The surface covered by the nanobody lay across a short helix, a nearby strand and the loops around them, and it mixed hydrophobic side chains with polar groups. It belonged to NADH dehydrogenase [ubiquinone] 1 alpha subcomplex assembly factor 3 from Pseudomonadota, possibly to just one domain of that protein. Every structure and every effect on binding described here was a computed prediction, presumably a reasonable guess, and none was measured.

Target sequence: MELTQEINSDRPMIQSYDASGVTVSGRLFAESFILMPHDTYPQIWAIEKFQDISTDVLDALFCTPWEALLLGTGSEHHLPGPDLLKLMARRNRTIDFMPSRSACATFNLLSMDRREVATAVILPLGH

Starting nanobody sequence: QVQLQESGGGLVQAGGSLRLSCAASGNIFINYVMGWYRQAPGKEREFVAAINYHGSTNYADSVKGRFTISRDNAKNTVYLQMNSLKPEDTAVYYCASVFAAYWGQGTQVTVSS

This is the structural model for those sequences.
């Protein structure tokens, strides 16, 4: 699903997302990215595929402020393995894993609902 | 090419203070989350503090109330003010762009008892 939304909020919005990448604040990103609550620009996330996500990578996400964090696993859905589950349990916090296209759509919905939501999205999105 | 250069490390007595600086060069975007990490001998690297471009901060529990991270976006520089230093703060301190994985070379902080 390609989603194009009118920007009329003080909250960050992913303006479009398709096979070529994502657009935030008029800027196209074709690499994996992170968008924090209230950020108007994404930042580069040095992750190319779900298998690159180690406990160190996930732990870095816990060191940032958010009420909900949506991790886009790429074009396919991937579930966290035992080591990542143990880390979330030790931190007493969870990160929501979903396909990257779903993460973009859900981020927009939660941000429009004024939630303190962050997203960390692996690209490419696929079809 | 992006380079991060730490400075301000050194030897300090317990209870003392030290201020670390991290100067960024190259195409560092102002909206990057910047952070400080540290690694003591024989231990894994651990998170110390992070700051986003809005100035919002996050700290490891072991340093809350003693350390303050700040940034000067005009100078492309991030700071770590370390107060009430303890021997267990002894480590090499690294500046990083937290998610883009650009790392500095590290600066040694040694706290004597």
């Amino acid at each position: 699903m390609e989603l194009t939304q009118e920007i009329n909020s003080d909250r960050p919005m992913i303006q479009s997302y398709d096979a070529s990448g994502v657009t935030v604040s008029g800027r196209l990103f074709a690499e994996s990215f992170i968008l924090m609550p209230h950020d108007t620009y994404p930042q580069i996330w040095a992750i190319e595929k779900f298998q690159d996500i180690s406990t160190d990578v996930l732990d870095a996400l816990f060191c940032t402020p958010w009420e909900a964090l949506l991790l886009g696993t790429g074009s396919e859905h991937h579930l966290p393995g035992p080591d990542l589950l143990k880390l979330m349990a030790r931190r007493n916090r969870t990160i929501d894993f979903m396909p990257s296209r779903s993460a973009c759509a859900t981020f927009n919905l939660l941000s429009m609902d004024r939630r303190e939501v962050a997203t960390a999205v692996i690209l490419p999105l696929g079809h | 090419q992006v380079q991060l250069q730490e400075s301000g490390g050194g030897l300090v007595q317990a209870g003392g203070s030290l201020r670390l600086s991290c100067a960024a060069s190259g195409n560092i975007f102002i909206n990057y989350v910047m952070g400080w990490y540290r690694q003591a001998p024989g231990k894994e690297r651990e998170f110390v503090a992070a700051i986003n471009y809005h100035g919002s901060t996050n700290y490891a529990d072991s340093v809350k109330g003693r350390f303050t991270i700040s940034r000067d976006n005009a100078k492309n520089t991030v700071y770590l003010q370390m107060n009430s230093l303890k021997p267990e703060d002894t480590a090499v301190y690294y500046c990083a762009s937290v998610f883009a994985a650009y790392w500095g070379q590290g600066t040694q902080v040694t706290v004597s008892s």

Residues were numbered sequentially along each chain, with no antibody numbering scheme. Substitutions were always in the binder, and each mutant was built on the running best and compared with it.

The first mutant carried N52S, in CDR2. The starting design could not be placed reliably on the target, so N52 had no contacts to describe. This mutant was predicted to bind far better and became the running best. S52 made no lasting contact of its own, which left the gain unexplained by any direct interaction. Perhaps the shorter side chain let the neighbouring residues settle against the target.

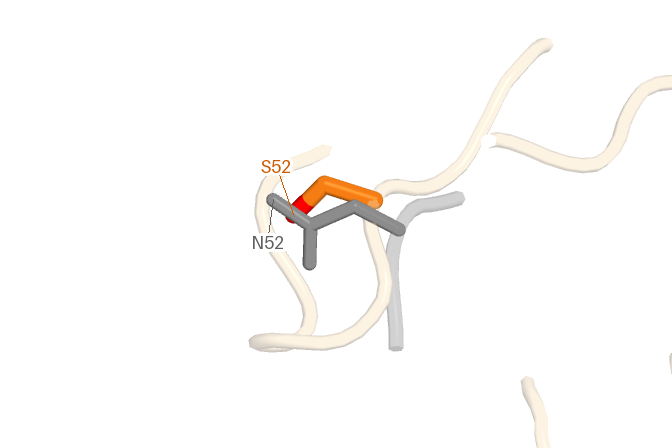
N52S, with no target residue near enough to draw; in all close-ups the old side chain is gray, the new one orange and target residues blue. These views use one predicted model apiece and draw its polar contacts as dashes; some don't hold up in repeat predictions, and the text doesn't count them.

Y102K replaced a CDR3 tyrosine that only grazed target I44. Predicted affinity stayed about the same, and the substitution was not kept. The lysine found no steady partner, while binder N58 lost a hydrogen bond to the backbone of target F62 and binder A100 lost contact with target I44. Position 102 appeared to be peripheral.

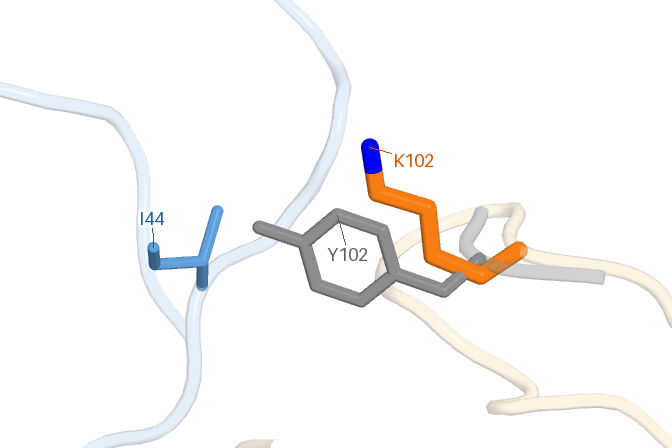
Y102K beside target I44.

F29V/N31W/H54K/V98W reached into all three CDRs. N31 had rested on target Y41 and hydrogen-bonded to the backbone of target Y41 and P42, and H54 had both lain against target H38 and bonded to its backbone. F29 and V98 had only brushed target I44 and A60, respectively. The combination was expected to reduce affinity greatly and was discarded. No reliable binding mode remained. The tryptophans may have been too bulky, or the backbone bonds may have been missed, but the causes could not be separated.

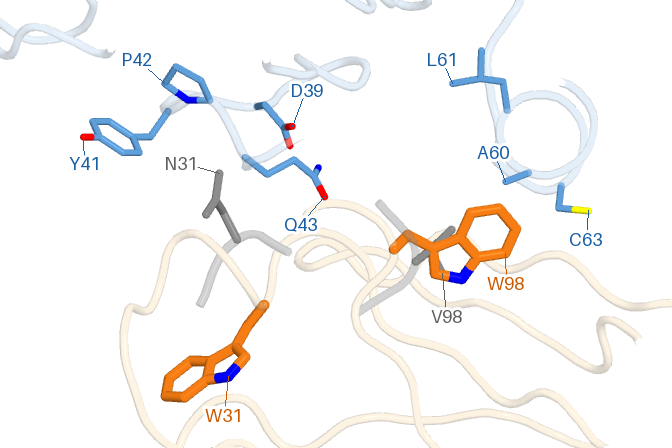
N31W and V98W, laid onto the earlier design's pose, near target Y41, P42, Q43, A60 and L61.

Y32F/F99L changed a CDR1 tyrosine lying against target Q43 and I44, and a CDR3 phenylalanine lodged among target I34, W45, A60, L61 and T64. The backbone of F99 also hydrogen-bonded to that of target A46. This pair was predicted to bind far better, and both substitutions entered the running best.

L99 held on to target I34, A60, L61 and T64 and added Q43, giving up W45 and the bond to A46. F32 touched only target Q43. The rest of the binder adjusted: V33 met target T64, S52 met target M36, and H54 traded its bond to target H38 for one from its own backbone to target D39. Binder N31 and A100 lost their bonds to target Y41 and I44. Leucine may have fitted the hydrophobic patch between strand and helix better than a rigid ring, although this mutant alone could not divide the credit.

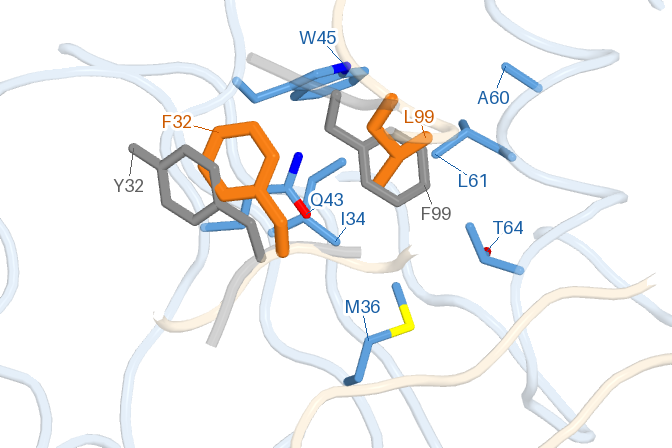
F99L and Y32F among target I34, Q43, W45, A60, L61 and T64.

In I30S/Y53S, serines replaced a CDR1 isoleucine with no steady contact and a CDR2 tyrosine that lightly touched target D39. The mutant was predicted to bind worse and was set aside. Yet S53 formed a hydrogen bond to target D39, and binder H54 gained bonds to target D39 and the H38 backbone. Against that, the bond from the H54 backbone to D39 disappeared, as did the contact of binder L99 with target Q43. Exposed hydrogen bonds compete with water, so the new ones may have been worth little.

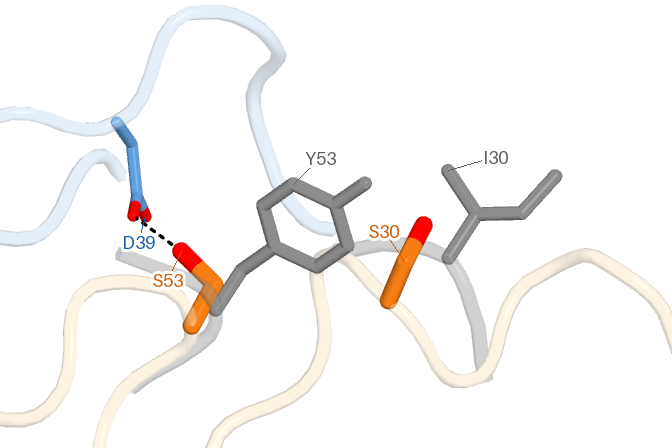
Y53S and I30S, with target D39.

F32Y/S52G/Y53F/N58Y altered the residues resting on target Q43 (F32), M36 (S52) and, faintly, D39 (Y53). It also replaced N58, which lay against target C63 and P65 and hydrogen-bonded to the backbone of target F62 and C63. A large drop in affinity was expected, and the running best stood. The mutant had no dependable position on the target. A long tyrosine could hardly have reproduced the short-range bonds of asparagine, though the other substitutions may also have contributed.

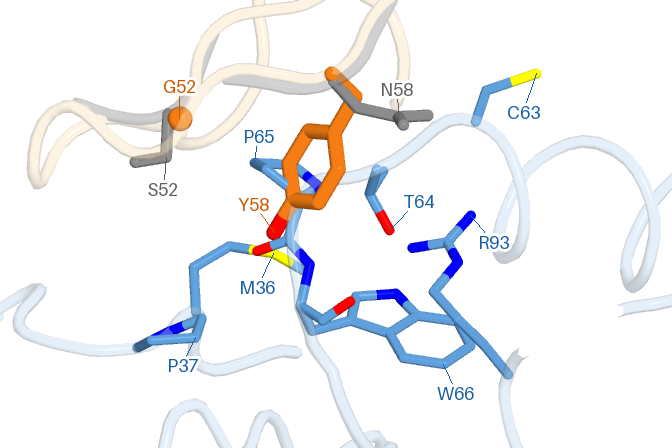
N58Y and S52G, laid onto the earlier design's pose, near target M36, C63, T64 and P65.

N31D/F32L/L99M/A100P involved L99 in its hydrophobic patch and F32 on target Q43. N31 had skimmed target D39 and Y41 to Q43, and A100 had skimmed Q43. Binding was predicted to be far worse, so none was retained. The complex could no longer be modelled with confidence. Aspartate near target D39 might have been repelled, and proline might have distorted CDR3, but no single substitution could be blamed.

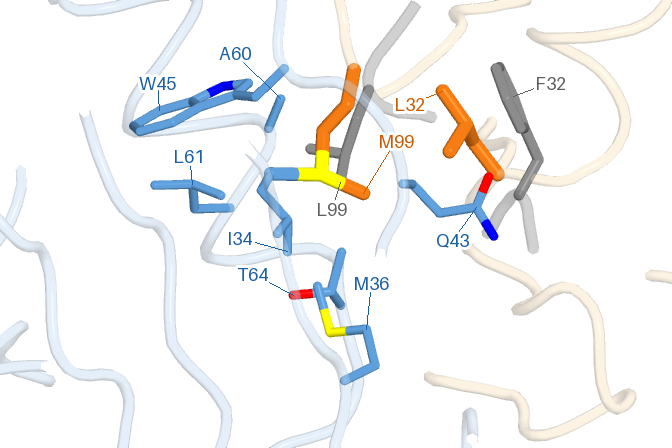
L99M and F32L near target I34, Q43, A60, L61 and T64.

S52M/N58W enlarged two CDR2 residues, the serine against target M36 and the asparagine bonded to the backbone of target F62 and C63. This mutant too was predicted to bind far worse and was dropped. It had no well-defined placement. Plausibly, this face of CDR2 sat too close to the target to take the extra volume.

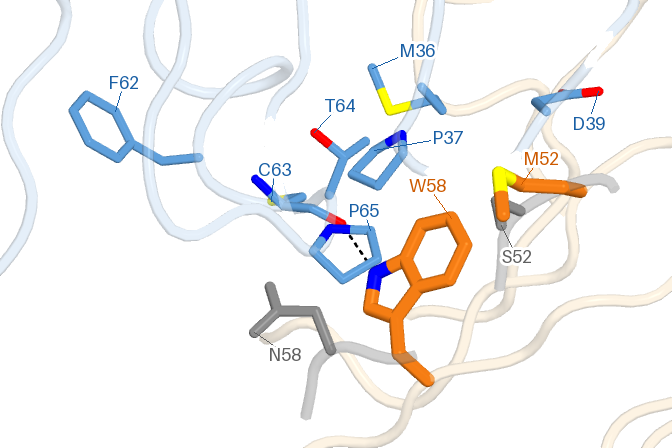
N58W and S52M near target M36, F62, C63, T64 and P65.

H54G removed a side chain that leaned on target H38 and D39, at a position whose backbone hydrogen-bonded to D39. No appreciable change in affinity was expected, and the running best kept its histidine. Glycine lost the side-chain contacts but preserved the bond, suggesting that the main chain did the useful work here.

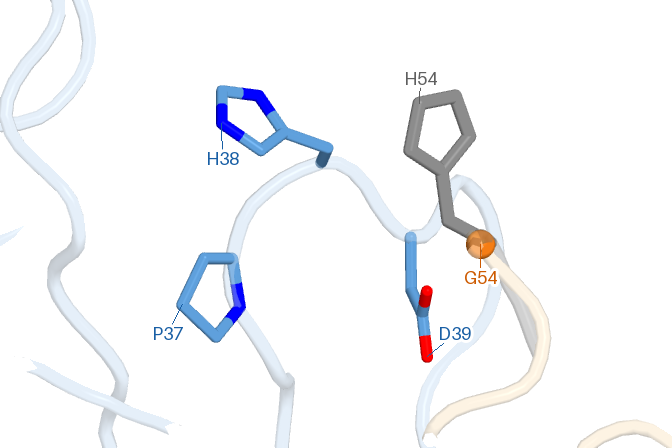
H54G beside target P37, H38 and D39.

F32L/L99G changed the ring on target Q43 and removed the leucine side chain that met target I34, Q43, A60, L61 and T64. The pair was expected to reduce affinity sharply and was rejected. No credible arrangement of the complex emerged. Glycine would have left the hydrophobic patch uncovered and loosened CDR3, a likely explanation even though F32L came with it.

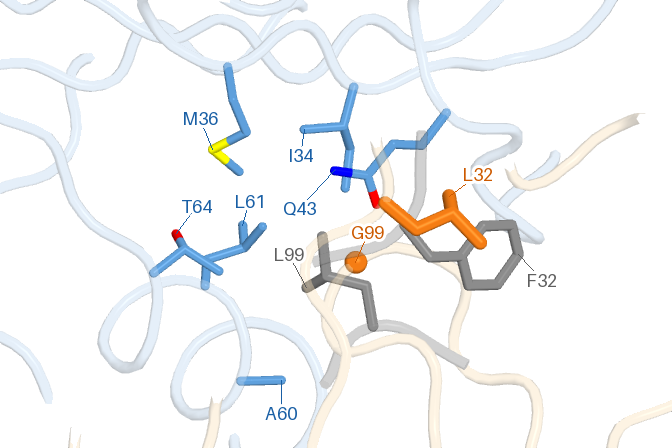
L99G and F32L near target I34, Q43, A60, L61 and T64.

L99F, on its own, put the original phenylalanine in place of that same leucine in the patch around target I34 and L61. It was predicted to bind far worse, and leucine stayed. The ring regained target W45, and the backbone bond to target A46 returned, along with bonds from binder N31 and H54 to the backbone of target Y41 and H38. However, binder S52 left target M36, the H54 backbone released target D39, and N58 lost its bond to target F62. This isolated the benefit of leucine over phenylalanine. The ring seemed to favor a different seating of the binder, at the expense of CDR2.

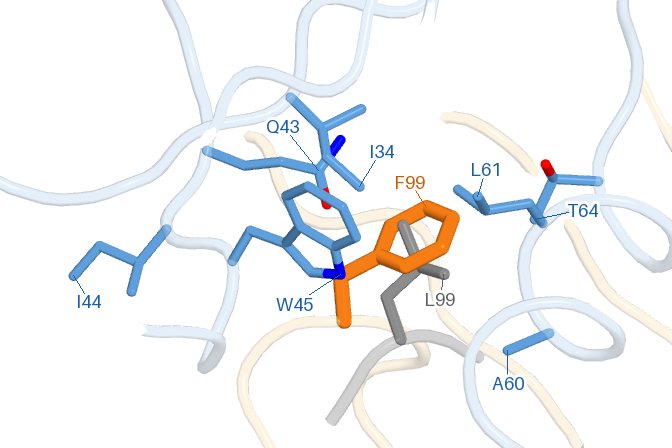
L99F among target I34, Q43, W45, A60, L61 and T64.

S52N/L99F restored two starting residues, replacing the serine on target M36 and the leucine in the hydrophobic patch. Again a large reduction in affinity was expected, and nothing was carried forward. The binder shifted, with F99 reaching target W45 and A46 and N52 merely brushing target T64 and P65. Binder N31 and A100 made backbone bonds to target Q43 and I44, but V33 lost target M36 and T64, and H54 lost target H38. Apparently the added bonds could not pay for the lost packing.

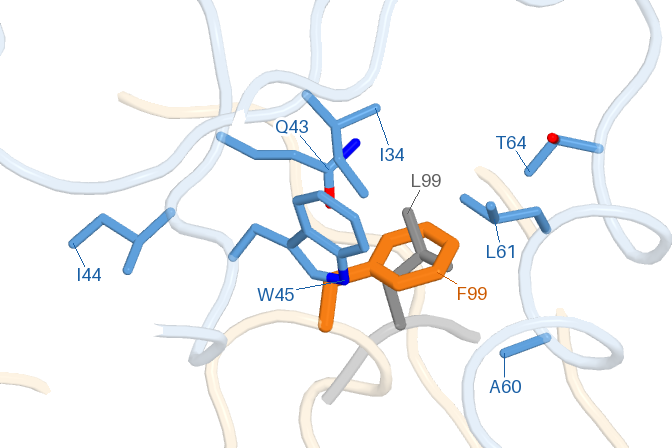
L99F, from the S52N/L99F mutant, near target I34, I44, W45, A60 and L61.

F32E/S56F replaced the ring against target Q43 and a CDR2 serine against target P65. The mutant was predicted to bind about equally well and was not adopted. E32 still lay on target Q43, and F56 spread over target P37, P65, W66 and E116, while binder V98 lost target T64. Either both positions were tolerant or their effects cancelled; in any case, covering more surface brought no net gain.

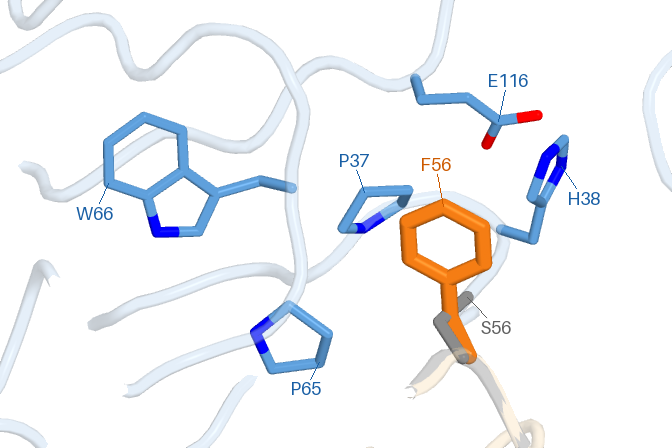
S56F near target P37, P65, W66 and E116.

N31L/F32V/S52N/Y53I changed the residues on target Q43 (F32) and M36 (S52), along with N31 and Y53, which only glanced off the target loop containing D39. Predicted binding was far worse, leaving the running best in place. L31 had no steady contact, V32 and I53 kept the partners of their predecessors, and binder V98 lost target T64. N52 rested on target P65 instead of M36. The result agreed with the earlier preference for serine over asparagine, without isolating it.

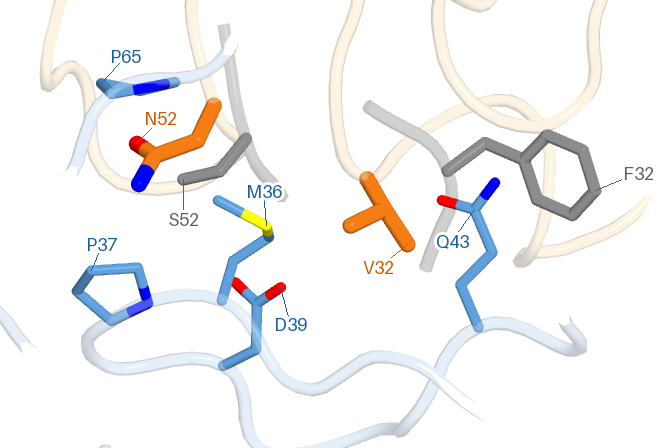
S52N and F32V near target M36, D39, Q43 and P65.

F32A/H54G/S56G/L99M trimmed the side chains lying on target Q43 (F32), H38 and D39 (H54), and P65 (S56), and exchanged the leucine in the hydrophobic patch. These substitutions were expected to enhance affinity, and all four passed into the running best.

M99 contacted target I34, A60, L61 and T64, and G54 kept the backbone bond to target D39. A32 and G56 only grazed target Q43 and P65. Binder Y37, in the framework, now met target C63, and binder V98 moved from target T64 to A60, while N58 lost its bond to target F62. Smaller side chains around a flexible methionine may have let the binder settle against the helix. No substitution could be credited individually, and H54G alone had been neutral.

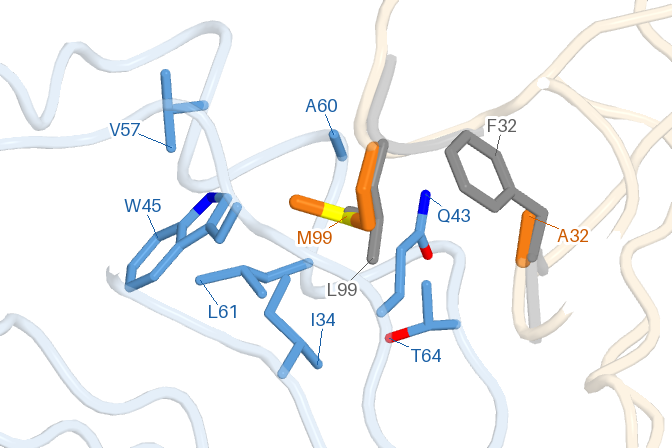
L99M and F32A near target I34, Q43, A60, L61 and T64.

S52W/Y53H/T57L/S97T replaced S52, by now against both target M36 and P65, and residues in faint contact with target D39 (Y53), P65 (T57) and Q43 (S97). The mutant was predicted to bind far worse and was not kept. Its position on the target was uncertain. Tryptophan in the space of a serine was the most obvious suspect, though it was not tested alone.

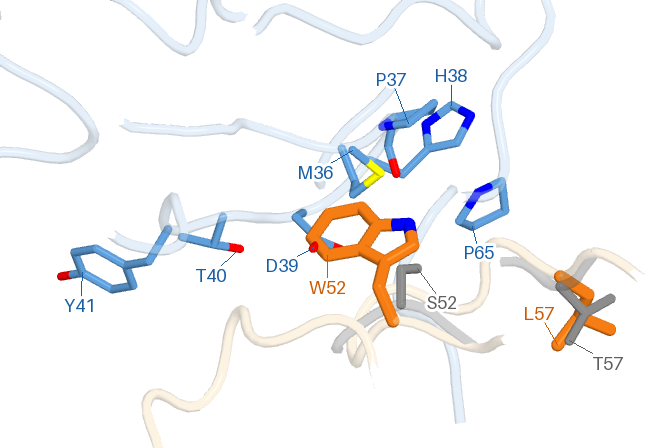
S52W and T57L, laid onto the earlier design's pose, near target M36, P37, D39 and P65.

S52Y/G54R enlarged the serine on target M36 and P65 and the glycine whose backbone bonded to target D39. Affinity was expected to fall steeply, and the running best was unchanged. The new contacts looked attractive: Y52 lay on target M36, T64 and P65 and hydrogen-bonded to D39, and R54 formed a salt bridge with D39. Binder R45 also paired with target D56, and M99 gained a backbone bond to target A46. But the binder had moved, and V33 lost target M36, T64 and its bond to Q43. The larger residues probably pried this central contact apart.

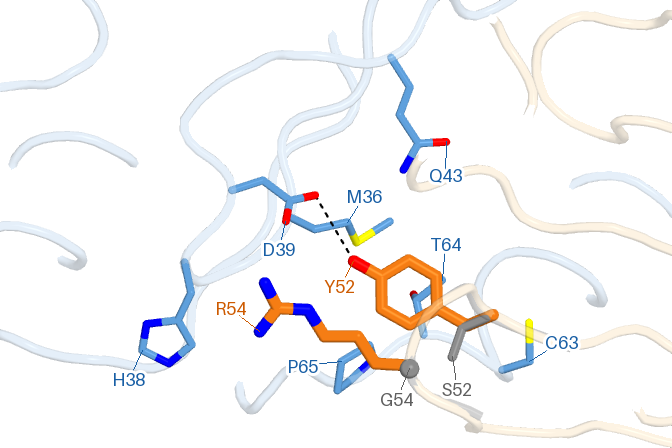
S52Y and G54R, with the old binder laid onto the new pose, near target M36, D39, T64 and P65.

V33N/G56L/N58F/A100T replaced V33, which sat against target M36 and T64 and bonded through its backbone to Q43, and N58, which lay on target P65 and bonded to the C63 backbone. G56 and A100 had only brushed target P65 and Q43. This mutant was predicted to bind far worse and was discarded. No trustworthy complex was obtained. A polar residue against methionine and a ring unable to donate a hydrogen bond were both plausible causes.

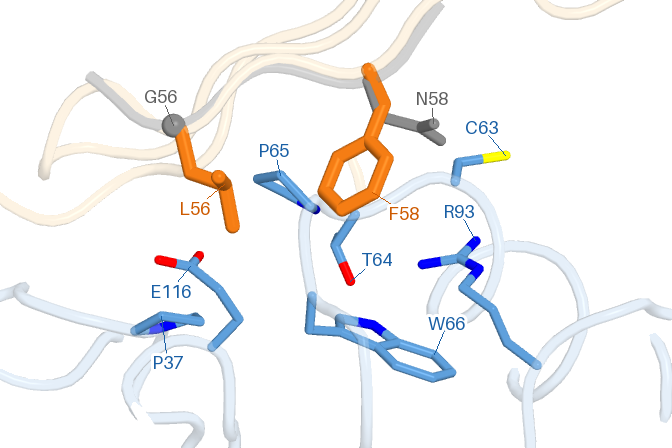
N58F and G56L, laid onto the earlier design's pose, near target C63, T64, P65 and W66.

The best design overall therefore differed from the start by Y32A/N52S/H54G/S56G/F99M. It was predicted to bind far better than the starting nanobody, with a confidently modelled interface.

Final sequence: QVQLQESGGGLVQAGGSLRLSCAASGNIFINAVMGWYRQAPGKEREFVAAISYGGGTNYADSVKGRFTISRDNAKNTVYLQMNSLKPEDTAVYYCASVMAAYWGQGTQVTVSS

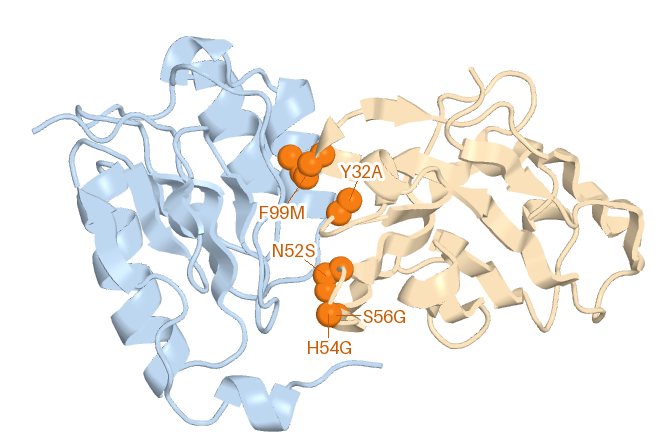
The final complex, with the target pale blue, the binder pale orange and the side chains that differ from the start as orange spheres.

Taken together, the predictions favored a non-aromatic hydrophobic side chain, leucine or methionine, at binder position 99, covering target I34, A60, L61 and T64. Binder V98 lay alongside on target A60, and framework Y37 and F47 covered target C63. They also favored a small serine at binder position 52, against target M36 and P65. The best design retained V33 on target M36 and T64, with its backbone bond to Q43, and N58 bonded to the backbone of target C63, though neither was ever changed alone. Position 54 seemed to need only its backbone to engage target D39, and positions 32, 56 and 102 appeared more permissive.

The predictions argued against phenylalanine at 99 and asparagine at 52. Less conclusively, because other substitutions came along, they argued against glycine at 99, glycine or bulky residues at 52, and aromatic rings at 58. They gave no reward for extra hydrogen bonds or salt bridges that came at the cost of the close fit around target M36 and T64.